# A helical minibinder against the ATP synthase epsilon chain

This site asks a binder to cover nonpolar side chains on a set of β-strands while accommodating the polar and charged groups around them. The target is the ATP synthase epsilon chain from Mycoplasmatota, and the 65-residue binder meets it with two helices. Every structure and binding outcome here is a prediction, with no experimental measurement behind it.

Target sequence: MGNKVKLQITTPYGNVVDENVYMVVAKTTDGKIGLMSGKSPFIGNIVISELLIQFNVNKEFVSYAISNGIVMATPNLINIVTDSCIKVSEIDIQRALRQKDYAIAKIKMHKSAEKIAMYESELRKEINKINLYNK

Starting binder: HLPTNEQLANPRKVADEHETALKQLKAESKGDDDYRDHIDEVLEGLKGLKERFERLVKAVKKARQ

Predicted structure:
């Protein structure tokens, strides 16, 4: 029997998902994990990657571009908090390409390790979006 | 459009709740060093996330001035 579990994905720009789903596939620092109703509790660091959500058992997974975040999962709730999460079908590819070039320019320009690390993170986020858009 | 103060507060509240839950899990897991190390890794990731949320809050305040 395929039960649903509540999924909440929270970002500074709002809740991206706040509904019951059949399954979530996330990439963590320990590898890929499938999360669904009734599974053992899980905690993990989500990396910049593809997040796959199956909203209905007879439907395909929907792909999201997700940034660094935290997942905390119980048998009845999957809670994700992240810098950003966007449905791949909603990616503005021209903006992502411009933001990639902007990040590259800023990395070359700055000498502060903190600033360089910040723009390297932004670069990875944009590359992830571009890769998923073109997949 | 910039995020509202309420939108910015929500993920910070969720992060604070997660920190409390993770610290409780660690307190309950004495004797399981691997799991405690894993909890610490997640706590470190959460610290970074909260710092990024704080930088966003400051940037939004500056943009509104």
């Amino acid at each position: 029997m395929g039960n649903k579990v509540k999924l909440q994905i929270t970002t500074p720009y709002g809740n991206v998902v706040d509904e019951n789903v059949y399954m979530v596939v996330a990439k963590t620092t320990d590898g890929k994990i499938g999360l669904m109703s009734g599974k053992s509790p899980f905690i993990g660091n989500i990396v910049i990657s593809e997040l796959l959500i199956q909203f209905n058992v007879n439907k395909e997974f929907v792909s999201y571009a997700i940034s660094n975040g935290i997942v905390m999962a119980t048998p009845n709730l999957i809670n994700i908090v992240t810098d950003s999460c966007i449905k791949v079908s909603e990616i503005d590819i021209q903006r992502a390409l411009r933001q990639k070039d902007y990040a590259i320019a800023k990395i070359k320009m700055h000498k502060s390790a903190e600033k360089i690390a910040m723009y390297e993170s932004e670069l990875r986020k944009e590359i992830n979006k571009i890769n998923l858009y073109n997949k | 459009h910039l995020p509202t103060n309420e939108q910015l507060a929500n993920p910070r509240k969720v992060a604070d709740e997660h920190e409390t839950a993770l610290k409780q899990l660690k307190a309950e897991s004495k004797g399981d060093d691997d799991y405690r190390d894993h909890i610490d890794e997640v706590l470190e990731g959460l610290k970074g996330l909260k710092e990024r949320f704080e930088r966003l809050v400051k940037a939004v305040k500056k943009a509104r001035q």

Each round edits the incumbent, the best binder so far, and edits carry forward only where stated.

## The strand face and neighboring loops

Round 1 makes His18Ala, and predicted affinity stays about the same. Histidine on helix 1 rests against target Met72 and Asn79, whereas alanine only grazes target Ile70 and Met72. Contacts also shift elsewhere, and new packing by binder Leu49 may offset the loss.

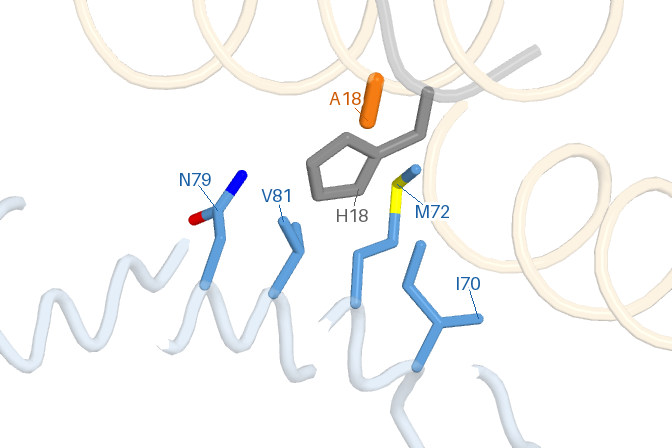
His18Ala beside target Ile70, Met72, Asn79 and Val81, with the old side chain gray, the new one orange and target residues blue. Throughout, dashed lines are the polar contacts of just the one model drawn; only those that persist from model to model count as bonds in the text.

Introduced together in round 2, Glu17Gln and Phe53His improve predicted affinity, and both carry forward. Position 17 has no steady target contact before or after. On helix 2, Phe53 touches target Pro12, Val81 and Thr82, while the more polar histidine keeps only Pro12. Binder Gln7 gains packing against target Tyr13, and binder Val14 against target Thr10. Neither edit can be credited alone.

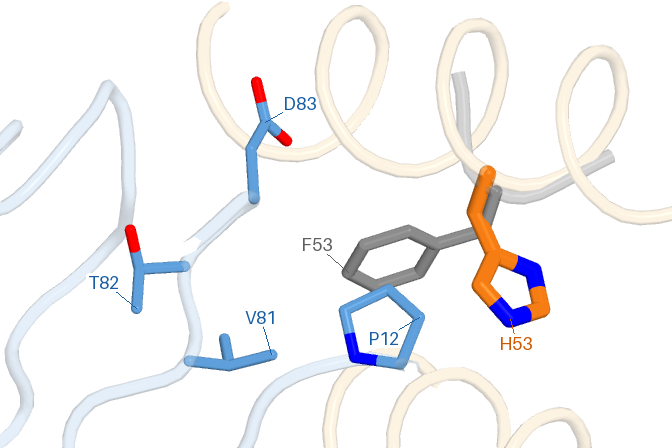
Phe53His with target Pro12, Val81, Thr82 and Asp83.

For round 3's Pro3Gly and Leu49Met variant, computed affinity falls sharply. In the incumbent, the loop residue Pro3 lies against target Tyr13, and Leu49 against target Val81 and Thr82. The variant cannot be placed reliably on the target. Glycine may loosen the loop, or methionine may fit poorly.

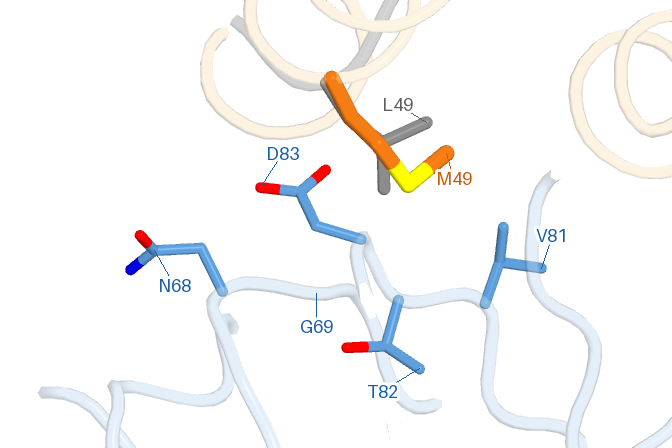
Leu49Met near target Val81, Thr82 and Asp83.

Round 4, Leu22Met, amounts to a neutral change in predicted binding. Both side chains cover target Ile43 and Met72, so one nonpolar residue appears to stand in for the other.

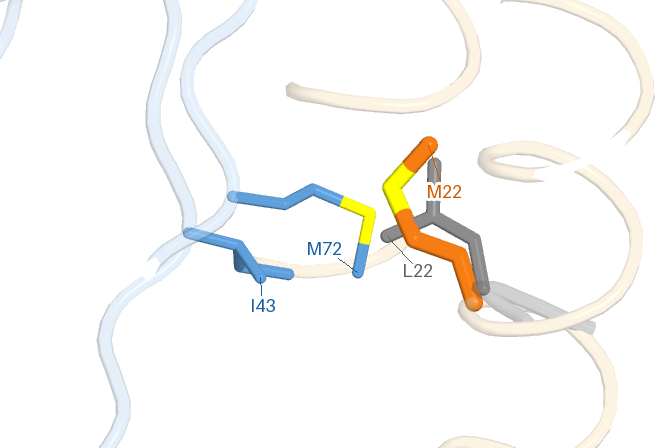
Leu22Met with target Ile43 and Met72.

In round 5, Pro3Phe and His18Met leave modelled binding no better or worse. Phenylalanine adds target Gly14 to the Tyr13 contact. Methionine gives up a hydrogen bond to target Asn79 but spreads onto target Ile70, Ile80 and Val81. Binder Gln7 and Asn10 also lose their hydrogen bonds, perhaps cancelling the added packing.

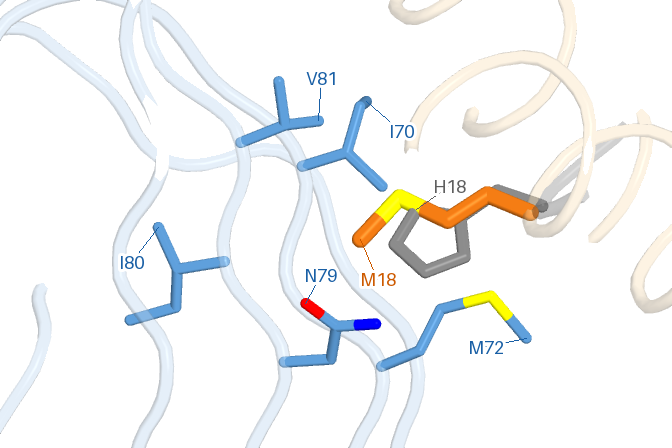
His18Met among target Ile70, Met72, Asn79, Ile80 and Val81.

Round 6 pairs Pro11Glu with Leu49Met, and predicted affinity goes down steeply. Glutamate retains target Thr11 and Pro12 but loses Thr10, while methionine keeps leucine's partners. These small shifts do not explain the drop, though partly burying a charge could be costly. Leu49Met now appears in two large losses, which is suggestive, but neither isolates it.

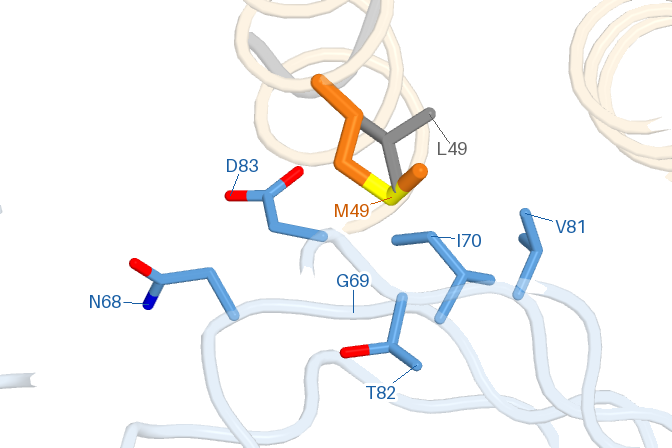
Leu49Met beside target Ile70, Val81 and Thr82.

Introduced alone in round 7, Pro11Ala improves computed affinity and joins the incumbent. Proline touches target Thr10, Thr11 and Pro12, and alanine only Pro12. Further along helix 1, binder His18 gains target Ile70 and Val81, and its hydrogen bond moves to the backbone of target Asn79. Alanine favors helices and may let this one settle better against the strands.

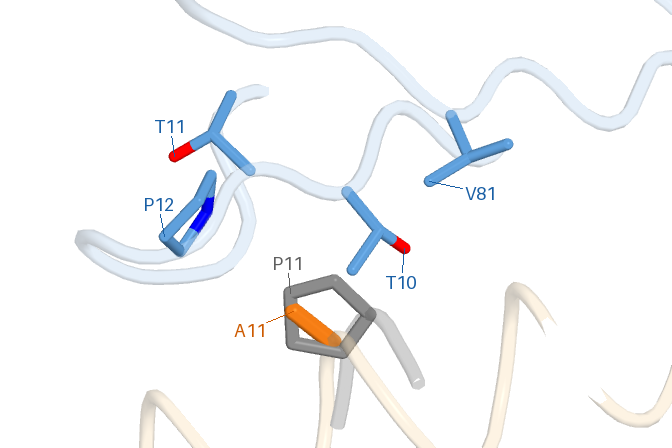
Pro11Ala with target Thr10, Thr11, Pro12 and Val81.

## Around the polar rim

For round 8's Asn10Gln and Gly45Ser variant, predicted affinity stays level. The longer amide loses the hydrogen bond to target Asn15, while serine on helix 2 forms one to target Asn45, which glycine hardly reaches. The changes may balance, or each may matter little.

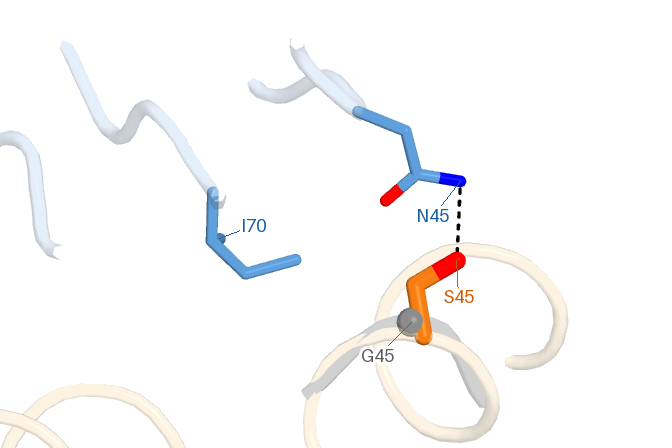
Gly45Ser near target Asn45 and Ile70.

Round 9, Leu49Trp, is a neutral change in modelled affinity. Tryptophan keeps target Val81 and Thr82, adds Pro12 and Asp83, and hydrogen-bonds to the Thr82 backbone. Binder Val14, however, loses target Val81. There seems to be room for a large ring here, but no net reward.

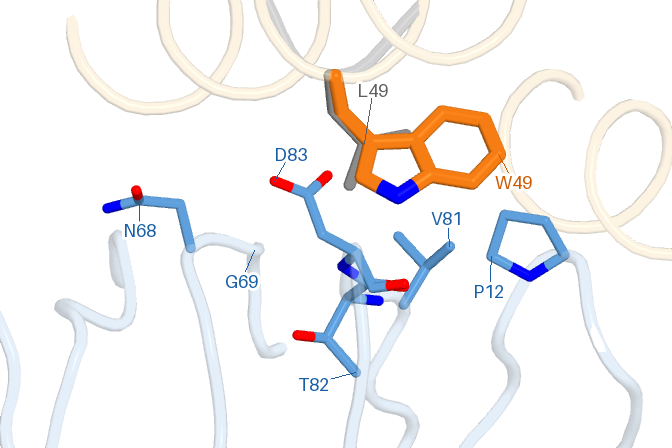
Leu49Trp with target Pro12, Val81, Thr82 and Asp83.

In round 10, Asn10Asp leaves predicted binding essentially unchanged. Aspartate drops the hydrogen bond to target Asn15 and just brushes target Thr10. That bond probably contributes little, as is common where water competes for the same groups.

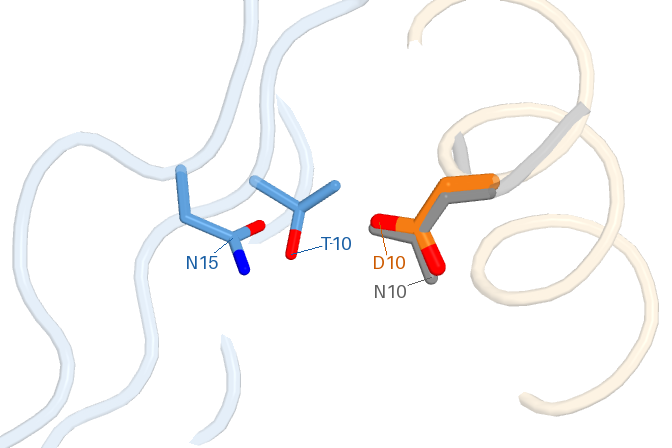
Asn10Asp beside target Thr10 and Asn15.

## Helix 1 and the patch at target Ile43 and Met72

Round 11 makes Leu25Met, and predicted affinity stays about the same. Leucine only skims target Ile43 and Met72, while the longer methionine settles against Ile43. The contact may be too peripheral to count.

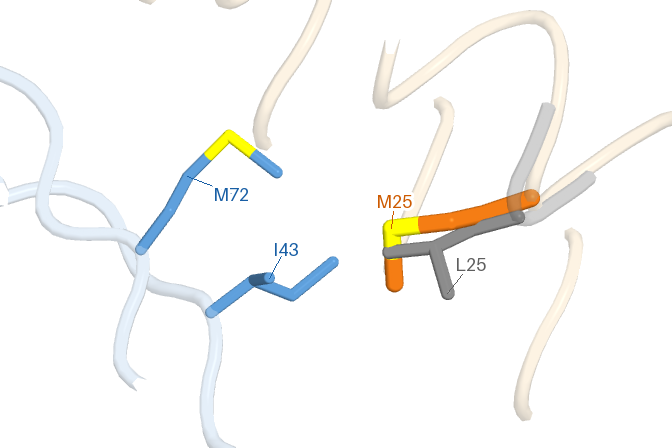
Leu25Met with target Ile43 and Met72.

Introduced together in round 12, Leu22Trp and Leu25Met compromise computed affinity. Tryptophan still covers target Ile43 and Met72, but Met25 has no lasting contact. Binder Ala21 loses target Met72, and binder His18 loses its bond to the target Asn79 backbone. Since Leu25Met alone is neutral, the likelier cause is the bulky ring, perhaps nudging helix 1 away.

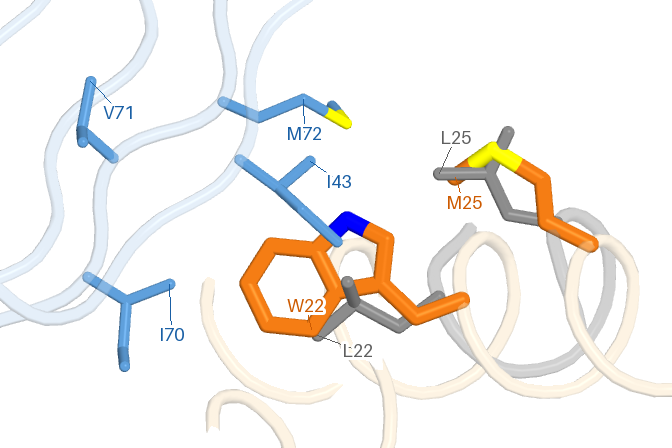
Leu22Trp and Leu25Met near target Ile43, Ile70, Val71 and Met72.

For round 13's Gln7Gly and Leu22Asn variant, modelled affinity stays level with the incumbent. Glycine gives up packing against target Tyr13 and Gly14 and a hydrogen bond to the Tyr13 backbone. Asparagine scarcely reaches the nonpolar patch that leucine covers. Binder Pro3 and Leu8 pick up target Pro12, which may compensate.

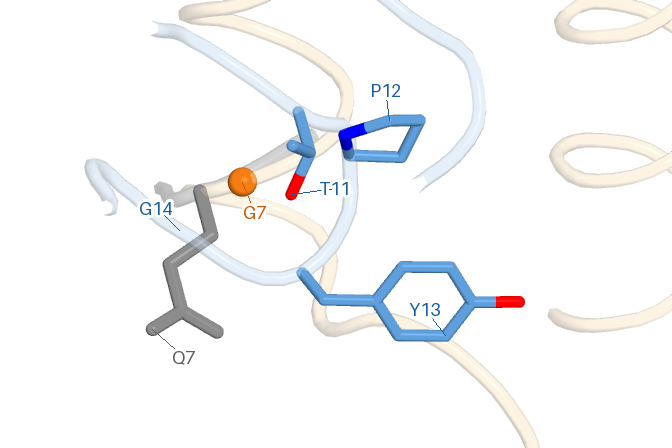
Gln7Gly beside target Thr11, Pro12, Tyr13 and Gly14.

## Helix 2 along target Ile43 to Asn45

Round 14, Glu41Arg, comes out neutral in predicted binding. The edit removes a like-charge pairing with target Asp30 and preserves the backbone hydrogen bond to target Asn45. Arginine forms no salt bridge, and the original repulsion is probably mild.

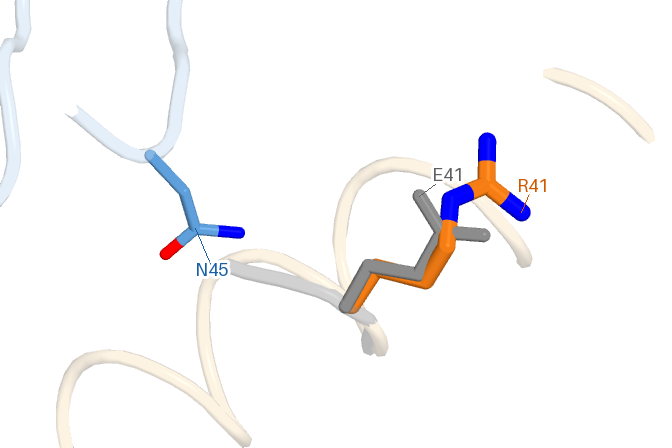
Glu41Arg with target Asn45.

In round 15, Val42Trp leaves the binder far worse at binding in the model. Valine nestles against target Ile43, Gly44 and Ile70, and with tryptophan no dependable binding arrangement emerges. The helix likely passes too close to the strands here to admit an indole ring.

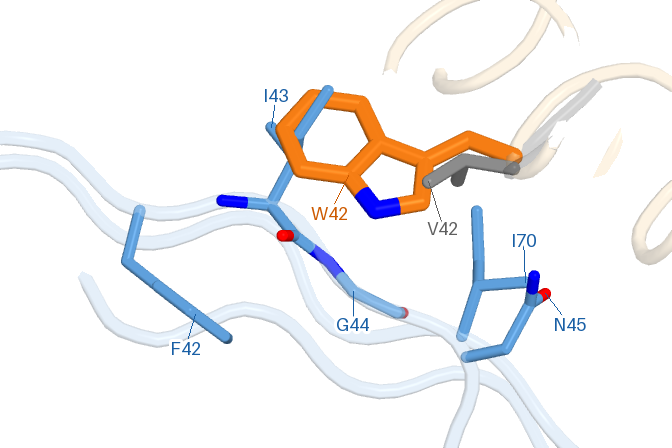
Binder Val42Trp, laid onto the earlier design's pose, with target Phe42, Ile43, Gly44, Asn45 and Ile70.

Round 16 makes His38Lys, and predicted affinity holds steady. Both residues lean on target Ile43, but lysine trades histidine's hydrogen bond to that residue's backbone for a salt bridge with target Asp30. The two polar interactions seem to be of similar worth.

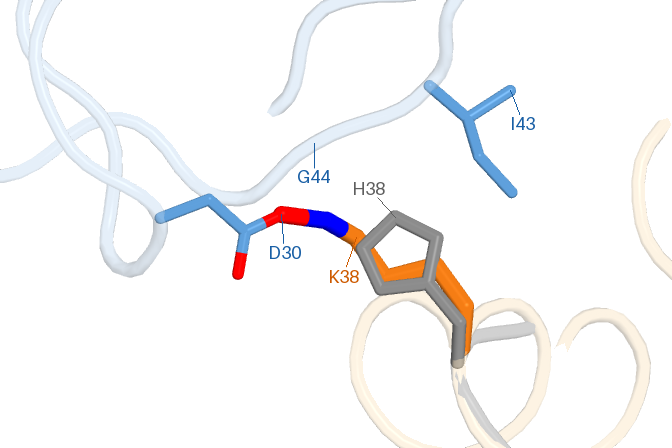
His38Lys near target Asp30, Ile43 and Gly44.

## The strand face and the target's helical flank

Introduced in round 17, now on the updated incumbent, His18Ala conserves computed affinity. Histidine contacts target Ile70, Met72, Asn79 and Val81 and bonds to the Asn79 backbone, while alanine only brushes the first two. Binder Val14 also loses target Val81. The result echoes round 1, but the contacts do not explain why so much can be shed.

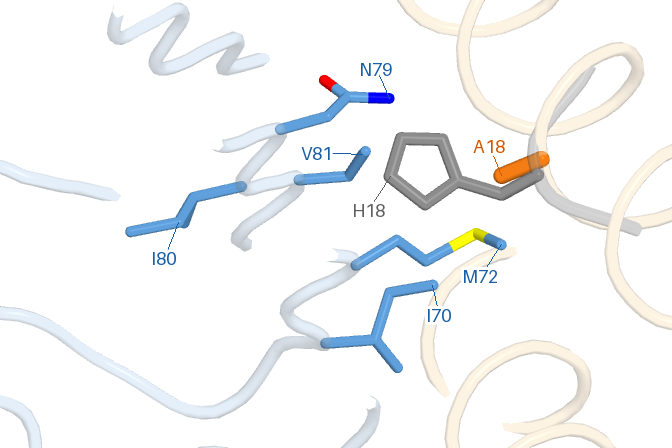
His18Ala among target Ile70, Met72, Asn79, Ile80 and Val81.

For round 18's Arg55Leu variant, predicted affinity stays level. Arginine makes only glancing contact with Met118 in a target helix, and leucine has no steady partner, so there is apparently little to lose.

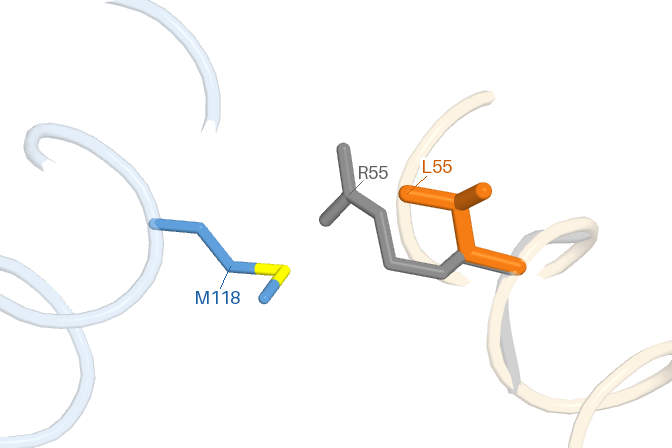
Arg55Leu with target Met118.

## The whole interface

The best design is the round 7 incumbent, carrying Pro11Ala, Glu17Gln and Phe53His. It is predicted to bind far better than the start, and its interface is modelled with confidence.

Final binder: HLPTNEQLANARKVADQHETALKQLKAESKGDDDYRDHIDEVLEGLKGLKERHERLVKAVKKARQ

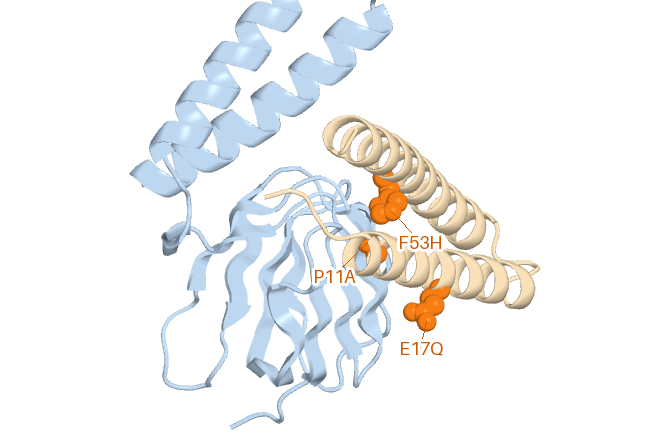
The final complex, with the target pale blue, the binder pale orange and side chains that differ from the start as orange spheres.

The predictions favor a mostly nonpolar face over target Ile43, Ile70, Met72 and Val81, supplied by binder Val14, Ala21, Leu22, Ile39, Val42, Leu46 and Leu49. Position 42 appears to need a compact side chain such as valine. Position 22 accepts leucine or methionine, and even asparagine alongside Gln7Gly, while position 49 accepts leucine or tryptophan. Near target Pro12, the models favor alanine over proline at position 11, and histidine at 53 when paired with Gln17.

At the rim, binder Pro3, Gln7 and Leu56 meet target Tyr13, and binder Arg52 forms a salt bridge with target Asp83, whose value is untested. Binder positions 10, 18, 38 and 41 tolerate changes in polar contacts without predicted gain. The predictions argue against tryptophan at 42 and probably at 22, and against Leu49Met combined with either Pro3Gly or Pro11Glu. On this surface, extra contacts alone do not reliably raise predicted affinity.